# Side-chain preferences of a minibinder against a bacterial globin

The surface covered by the binder is formed by several helices of the target and the loops between them, and it mixes aromatic and methionine side chains with charged and polar groups. The target is a globin from the Terrabacteria group, possibly one domain of a longer protein, and the binder is a three-helix design of 65 residues. All structures and effects described here come from calculation, and none has been measured in the laboratory.

Target sequence: MEQTLYDQVGGEPFFEKLVAAFYVAIEQDELLRPMYPEDLEDSKRTMVLFLSQYWGGPTTYMQERGHPRLRMRHAPFRITKMARDHWMIAMSSALESVRSELTVDQFEEMTAYFEMAAHQMRNV

Starting binder sequence: SEEEREELEALLEDALEALEAMGYSEEERKKFRENVHRLAAKKGGRREAMAAVIFVLMMAGMASQ

Predicted structure:
Amino acid sequence: MEQTLYDQVGGEPFFEKLVAAFYVAIEQDELLRPMYPEDLEDSKRTMVLFLSQYWGGPTTYMQERGHPRLRMRHAPFRITKMARDHWMIAMSSALESVRSELTVDQFEEMTAYFEMAAHQMRNV
Amino acid sequence: SEEEREELEALLEDALEALEAMGYSEEERKKFRENVHRLAAKKGGRREAMAAVIFVLMMAGMASQ
């Protein structure tokens, strides 16, 4: 039986820790912070759902996703190289904060995924 | 699988709405859609396509109701 990465790392509690650490870094980043709402609770919840689903967890995001319920509450901004770099710094910090909960392979897989994700946006 | 394809398309539509709210033009959003589909069409490329879509959603700080 092959476990998903979601199950291997401890399920939703792991992603809650990762996301909490990520948002601590976001709160301290002067470039990124204005791009997020004043209250970060919903943003954190949504991110936990995205990452959980991507790594093989429950499809809660898809179940709760409602068209046209997807409403944005922030000023326009561009996903620039600087924004992507700051985002990766924040995510790398979060991954380091939970490093002890990961094997080397798991840490490398998650890091590579986030790097790949940021890289794919260079054409946006 | 077909379910994974449907998941990608649904998330892509969410990401396109996020890009619109972030001020991206119709031409820019069309290019993003084409890029995602190009990635997904490659053998093993759905992971890359999903990564791009999820990154937009995470950058937008999707706090949907």

Each round makes one mutation in the working design, the best binder so far, and is judged against that design.

## 1. Glycine in place of Ala63

Ala63, in the binder's C-terminal tail, rests against the target's Asp42. With glycine here, predicted binding is about the same, and the mutation is set aside. Gly63 only grazes Asp42 and nearby target residues, so the methyl group probably contributes little.

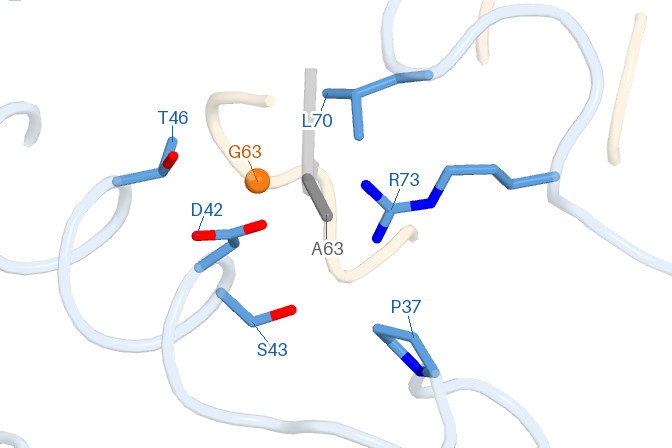
Glycine (orange) in place of Ala63 (gray), with target residues in blue, including Asp42, Ser43 and Thr46. In every panel, a dashed line is a polar contact in that particular model; the text goes by what most predictions agree on, which may be fewer bonds.

## 2. Glutamine in place of Glu17

Glu17, on the binder's first helix, has no lasting contact with the target. Exchanging its acid for an amide is predicted to be neutral, and glutamate stays. Gln17 finds no partner either, which suggests that the charge matters little at this stage.

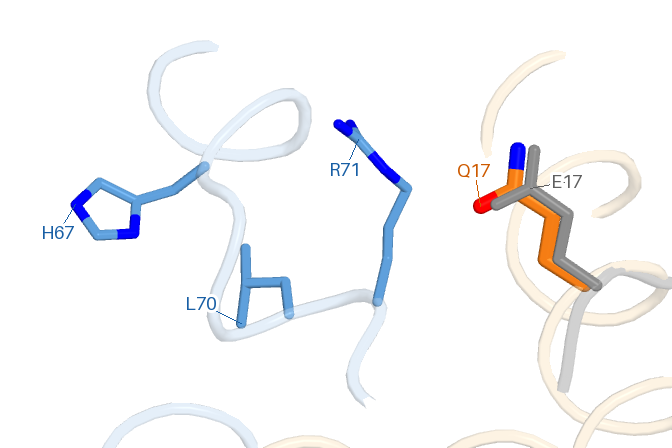
Glutamine in place of Glu17, shown with the target's His67, Leu70 and Arg71.

## 3. Glutamine in place of Leu39

Leu39, on the binder's second helix, lies against the target's Gln120. The glutamine variant scores level with the working design and is not kept. Gln39 merely brushes Gln120, so the leucine contact appears dispensable.

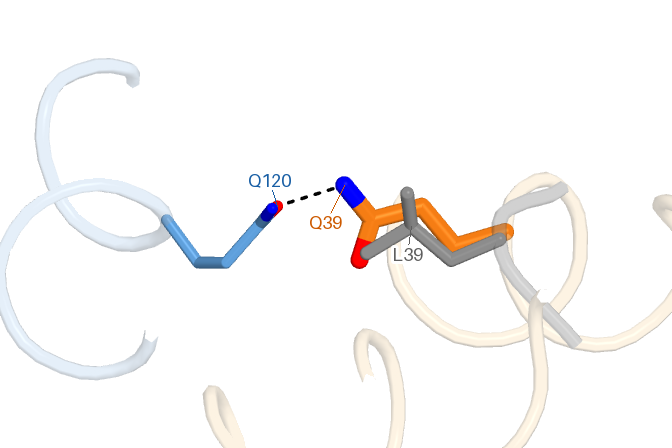
Glutamine in place of Leu39, beside the target's Gln120.

## 4. Leucine in place of Met58

From the binder's third helix, Met58 reaches the target's Met47, Leu51 and Trp87, while its backbone hydrogen-bonds to Tyr36. Leucine leaves predicted affinity essentially unchanged, and methionine is retained. Leu58 loses Leu51 but keeps the other partners, apparently because one nonpolar chain can stand in for another here.

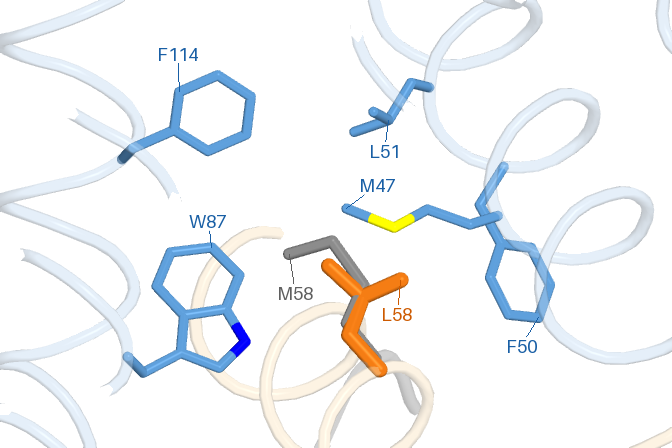
Leucine in place of Met58, among the target's Met47, Leu51 and Trp87.

## 5. Tyrosine in place of Ala60

Ala60, at the end of the binder's third helix, makes only glancing contact with the target's Met72. With tyrosine, predicted binding is much stronger, and this variant becomes the working design.

Tyr60 packs against the target's Met35, Met72 and Arg73 and forms hydrogen bonds with Arg73. The binder's first helix also engages this loop, with Glu17 meeting Arg69 and Met72, and Ala21 forming a backbone hydrogen bond to Ala75. The likely explanation is that the ring fills space that alanine leaves empty and steadies the loop against the binder.

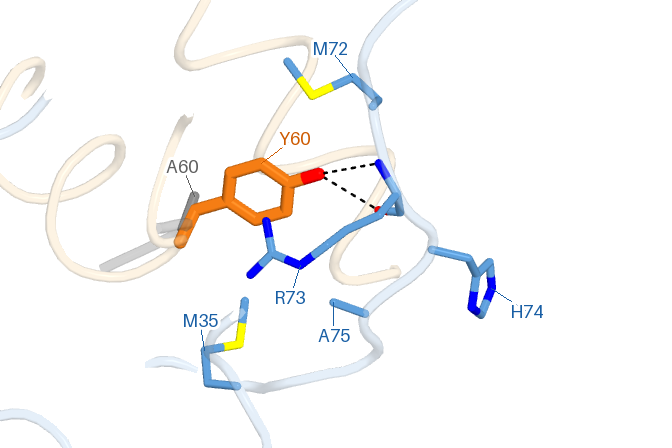
Tyrosine in place of Ala60, with the target's Met35, Met72 and Arg73.

## 6. Asparagine in place of Asp14

Asp14, on the binder's first helix, forms a salt bridge with the target's Arg65, hydrogen-bonds to Tyr61 and touches Pro68. Predicted affinity falls sharply with asparagine, which is rejected. Asn14 makes neither polar interaction and only skims the surface. Since the two side chains are nearly the same shape, the missing charge is the probable cause.

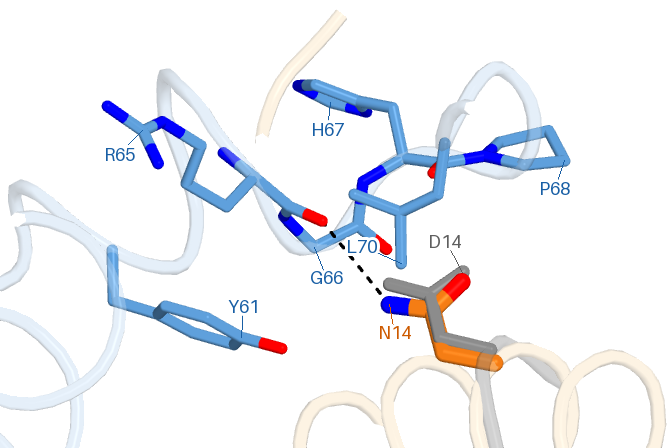
Asparagine in place of Asp14, near the target's Tyr61, Arg65 and Pro68.

## 7. Glutamate in place of Met59

The binder's Met59, on the third helix, sits against the target's Ile79, Ala83 and Trp87. Glutamate is computed to be unfavorable and is dropped. Glu59 keeps Ile79 and gains a salt bridge with Arg84, but loses Ala83 and Trp87. The ion pair probably cannot repay the lost packing and the cost of drawing a charge out of water into nonpolar surroundings.

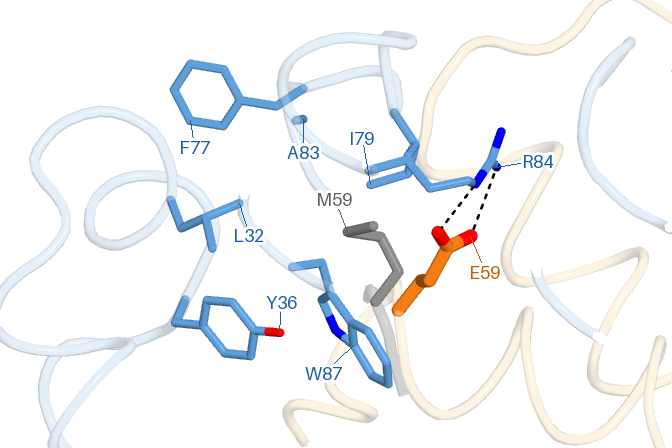
Glutamate in place of Met59, with the target's Ile79, Arg84 and Trp87.

## 8. Tyrosine in place of Met59

The same methionine, with its contacts to the target's Ile79, Ala83 and Trp87, is now exchanged for an aromatic residue. This variant scores below the working design, so Met59 remains. Tyr59 adds contacts with the target's Met35 and Arg78, including a hydrogen bond to the Arg78 backbone, but misses Trp87. Both replacements give up that tryptophan, suggesting that a flexible nonpolar chain able to reach it suits the site.

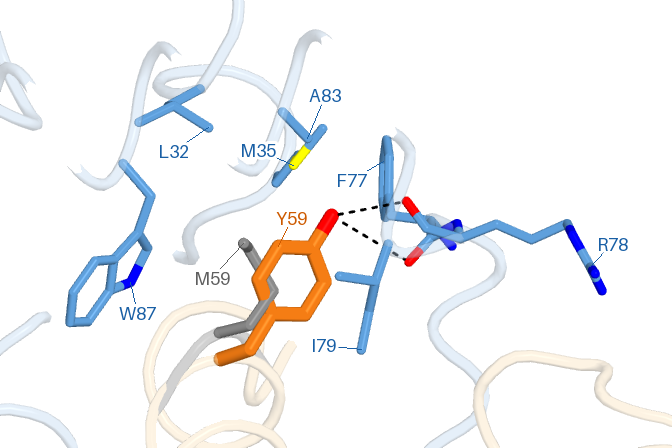
Tyrosine in place of Met59, with the target's Met35, Arg78, Ile79 and Trp87.

## 9. Tryptophan in place of Asp14

A large ring replaces the binder's aspartate, whose partners on the target are Tyr61, Arg65 and Pro68. Predicted binding is far weaker, and the mutation is discarded. Trp14 spreads over the target's Tyr61, Met62, Gly66, His67 and Pro68, yet, like asparagine, it lacks the salt bridge and the hydrogen bond. Broader contact seems unable to replace the carboxylate.

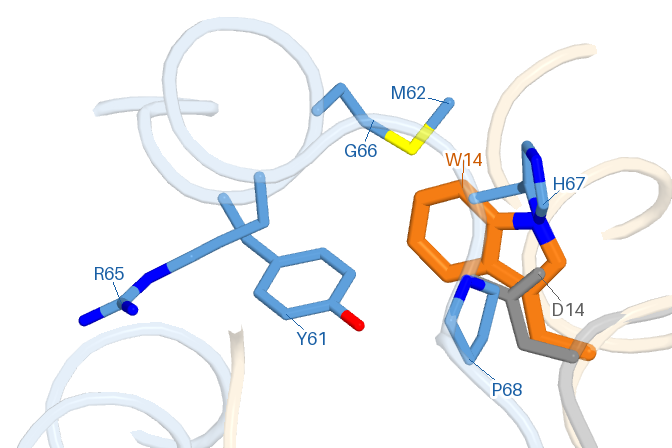
Tryptophan in place of Asp14, with the target's Tyr61, Met62, Arg65 and Pro68.

## 10. Glutamine in place of Ala51

Ala51, on the binder's third helix, faces the target's Tyr113, Met116 and Ala117. Glutamine is predicted to be deleterious and is not adopted. Gln51 hydrogen-bonds to the target's Tyr54, but both it and the binder's Glu48 lose contact with Met116. The longer chain may disturb a close fit between helices.

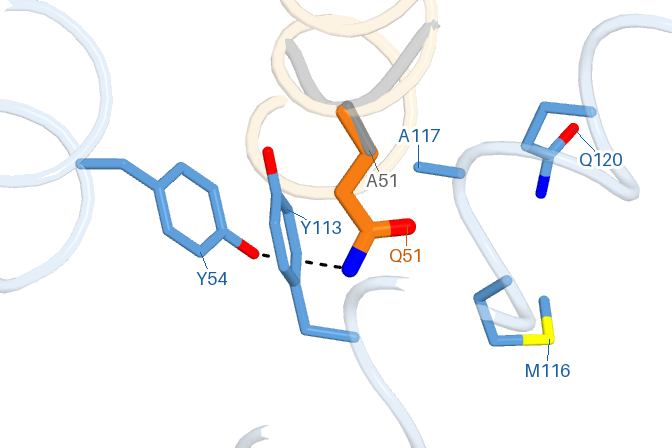
Glutamine in place of Ala51, with the target's Tyr54, Tyr113, Met116 and Ala117.

## 11. Tyrosine in place of Leu57

Leu57, further along the binder's third helix, leans on the target's Phe50. Tyrosine scores far below the working design, and leucine stays. Tyr57 still touches Phe50, but the binder's Met62 no longer does, and its Ser64 loses a backbone hydrogen bond to the target's Thr46. The ring may crowd the tail out of position.

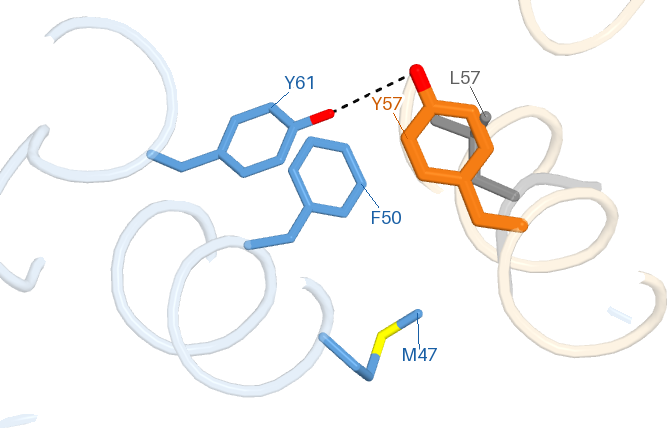
Tyrosine in place of Leu57, with the target's Met47, Phe50 and Tyr61.

## 12. Leucine in place of Ala18

Ala18, on the binder's first helix, lies just within reach of the target's Met72. Leucine is computed to be strongly unfavorable and is rejected. Leu18 has no persistent target contact, and the binder's neighboring Glu17 loses Arg69 and Met72. Added bulk may shift the helix, although the contacts do not fully explain so large an effect.

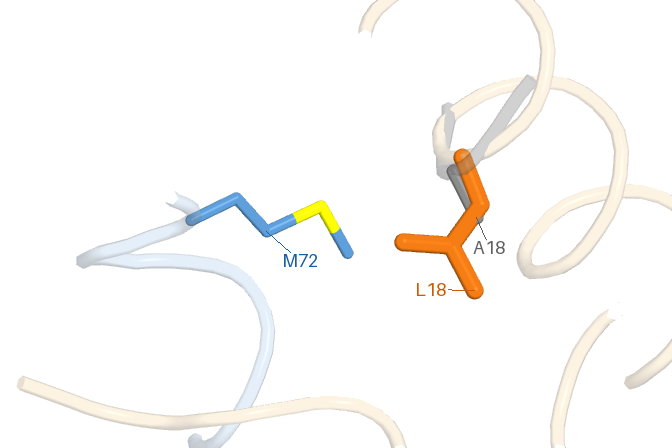
Leucine in place of Ala18, near the target's Met72.

## 13. Glutamate in place of Met62

The binder's Met62, in the tail, contacts the target's Phe50 and Met72. Predicted affinity falls steeply with glutamate, so methionine is kept. Glu62 touches only the target's Thr46, and the backbone bond from the binder's Ala21 to Ala75 disappears. A carboxylate is presumably a poor substitute for a chain that links two nonpolar residues.

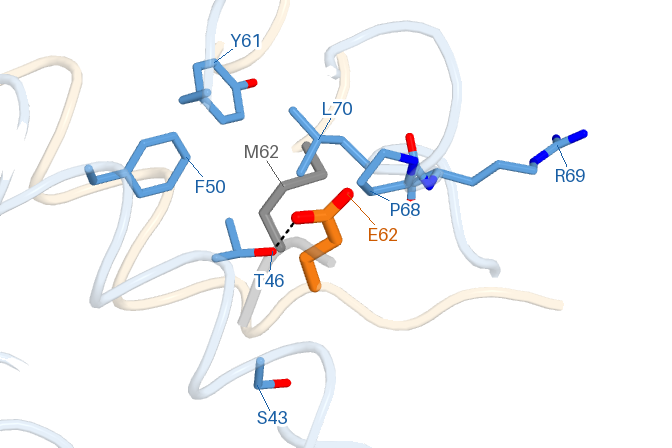
Glutamate in place of Met62, with the target's Ser43, Thr46 and Phe50.

## 14. Glutamine in place of Met58

A polar chain of similar length replaces the binder's methionine among the target's Met47, Leu51 and Trp87. Predicted binding is weaker, and the working design stands. Gln58 keeps Met47, Trp87 and the backbone bond to Tyr36, but loses Leu51. Leucine shows the same pattern without a penalty, which points to burial of the polar amide as the cost.

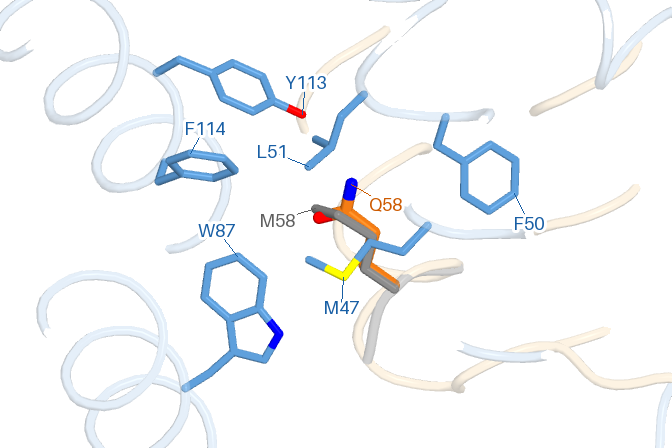
Glutamine in place of Met58, among the target's Met47, Leu51 and Trp87.

## 15. Aspartate in place of Glu17

In the present working design, the binder's Glu17 touches the target's Met72 and forms a salt bridge with Arg69. Shortening it makes no appreciable difference to predicted affinity, and glutamate remains. Asp17 preserves both interactions, so either length seems adequate.

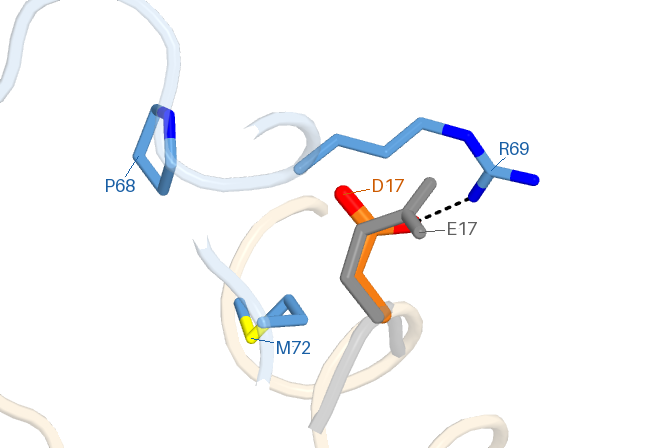
Aspartate in place of Glu17, with the target's Pro68, Arg69 and Met72.

## 16. Proline in place of Ala52

Ala52, on the binder's third helix, rests on the target's Gln120. Proline is predicted to be beneficial and joins Tyr60 in the working design.

Pro52 keeps the same partner, and the differences lie elsewhere. The binder's Glu48 gains a hydrogen bond to Gln120, and its Arg47 moves from the target's Tyr54 to Tyr113, while a few first-helix contacts lapse. Proline usually disrupts helices, but here its constrained backbone may set the early part of the helix at a better angle.

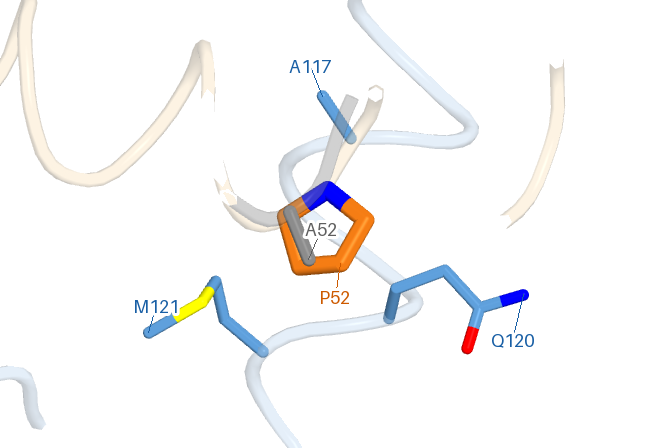
Proline in place of Ala52, with the target's Ala117, Gln120 and Met121.

## 17. Phenylalanine in place of Leu11

Leu11, on the binder's first helix, now contacts only the target's Tyr61. Predicted affinity rises with phenylalanine, and the mutation is carried forward. Phe11 reaches the target's Phe50, Gln53, Tyr61 and Met62, while the binder's Ile54 gains contact with the target's Tyr54. The broader ring probably fills this partly aromatic patch more completely.

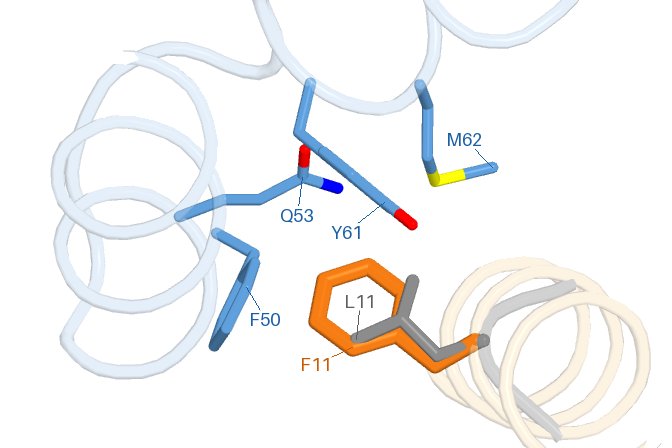
Phenylalanine in place of Leu11, with the target's Phe50, Gln53, Tyr61 and Met62.

## The final design and the target's preferences

The best design combines Phe11, Pro52 and Tyr60. It scores far above the starting binder, and its interface is predicted with confidence.

Final binder sequence: SEEEREELEAFLEDALEALEAMGYSEEERKKFRENVHRLAAKKGGRREAMAPVIFVLMMYGMASQ

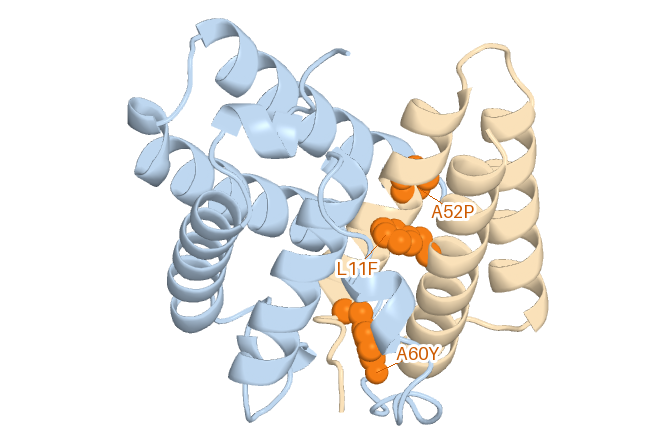
The final complex, with the target in pale blue, the binder in pale orange and the mutated side chains as orange spheres.

The predictions favor a nonpolar center on the binder's third helix: methionine or leucine at 58, and methionine at 59, both reaching the target's Trp87. The binder's Phe55 shares this site, and its Met22, Tyr24 and Glu28 hold the target's loop from Phe77 to Ile79, although none of these was varied. Around the center, the favored binder residues are tyrosine at 60 against the target's Met72 and Arg73, phenylalanine at 11 against Phe50 and Tyr61, and methionine at 62 beside Met72. Aspartate at 14 supplies a charged anchor to the target's Arg65, and proline is preferred to alanine at 52.

Binder positions 17, 39 and 63 tolerate the changes tried. The predictions disfavor removing the charge at 14, placing polar or charged groups at 58, 59 or 62, and enlarging Ala18, Ala51, Leu57 or Met59. A new hydrogen bond or salt bridge is not expected to help if it costs the close nonpolar packing already in place.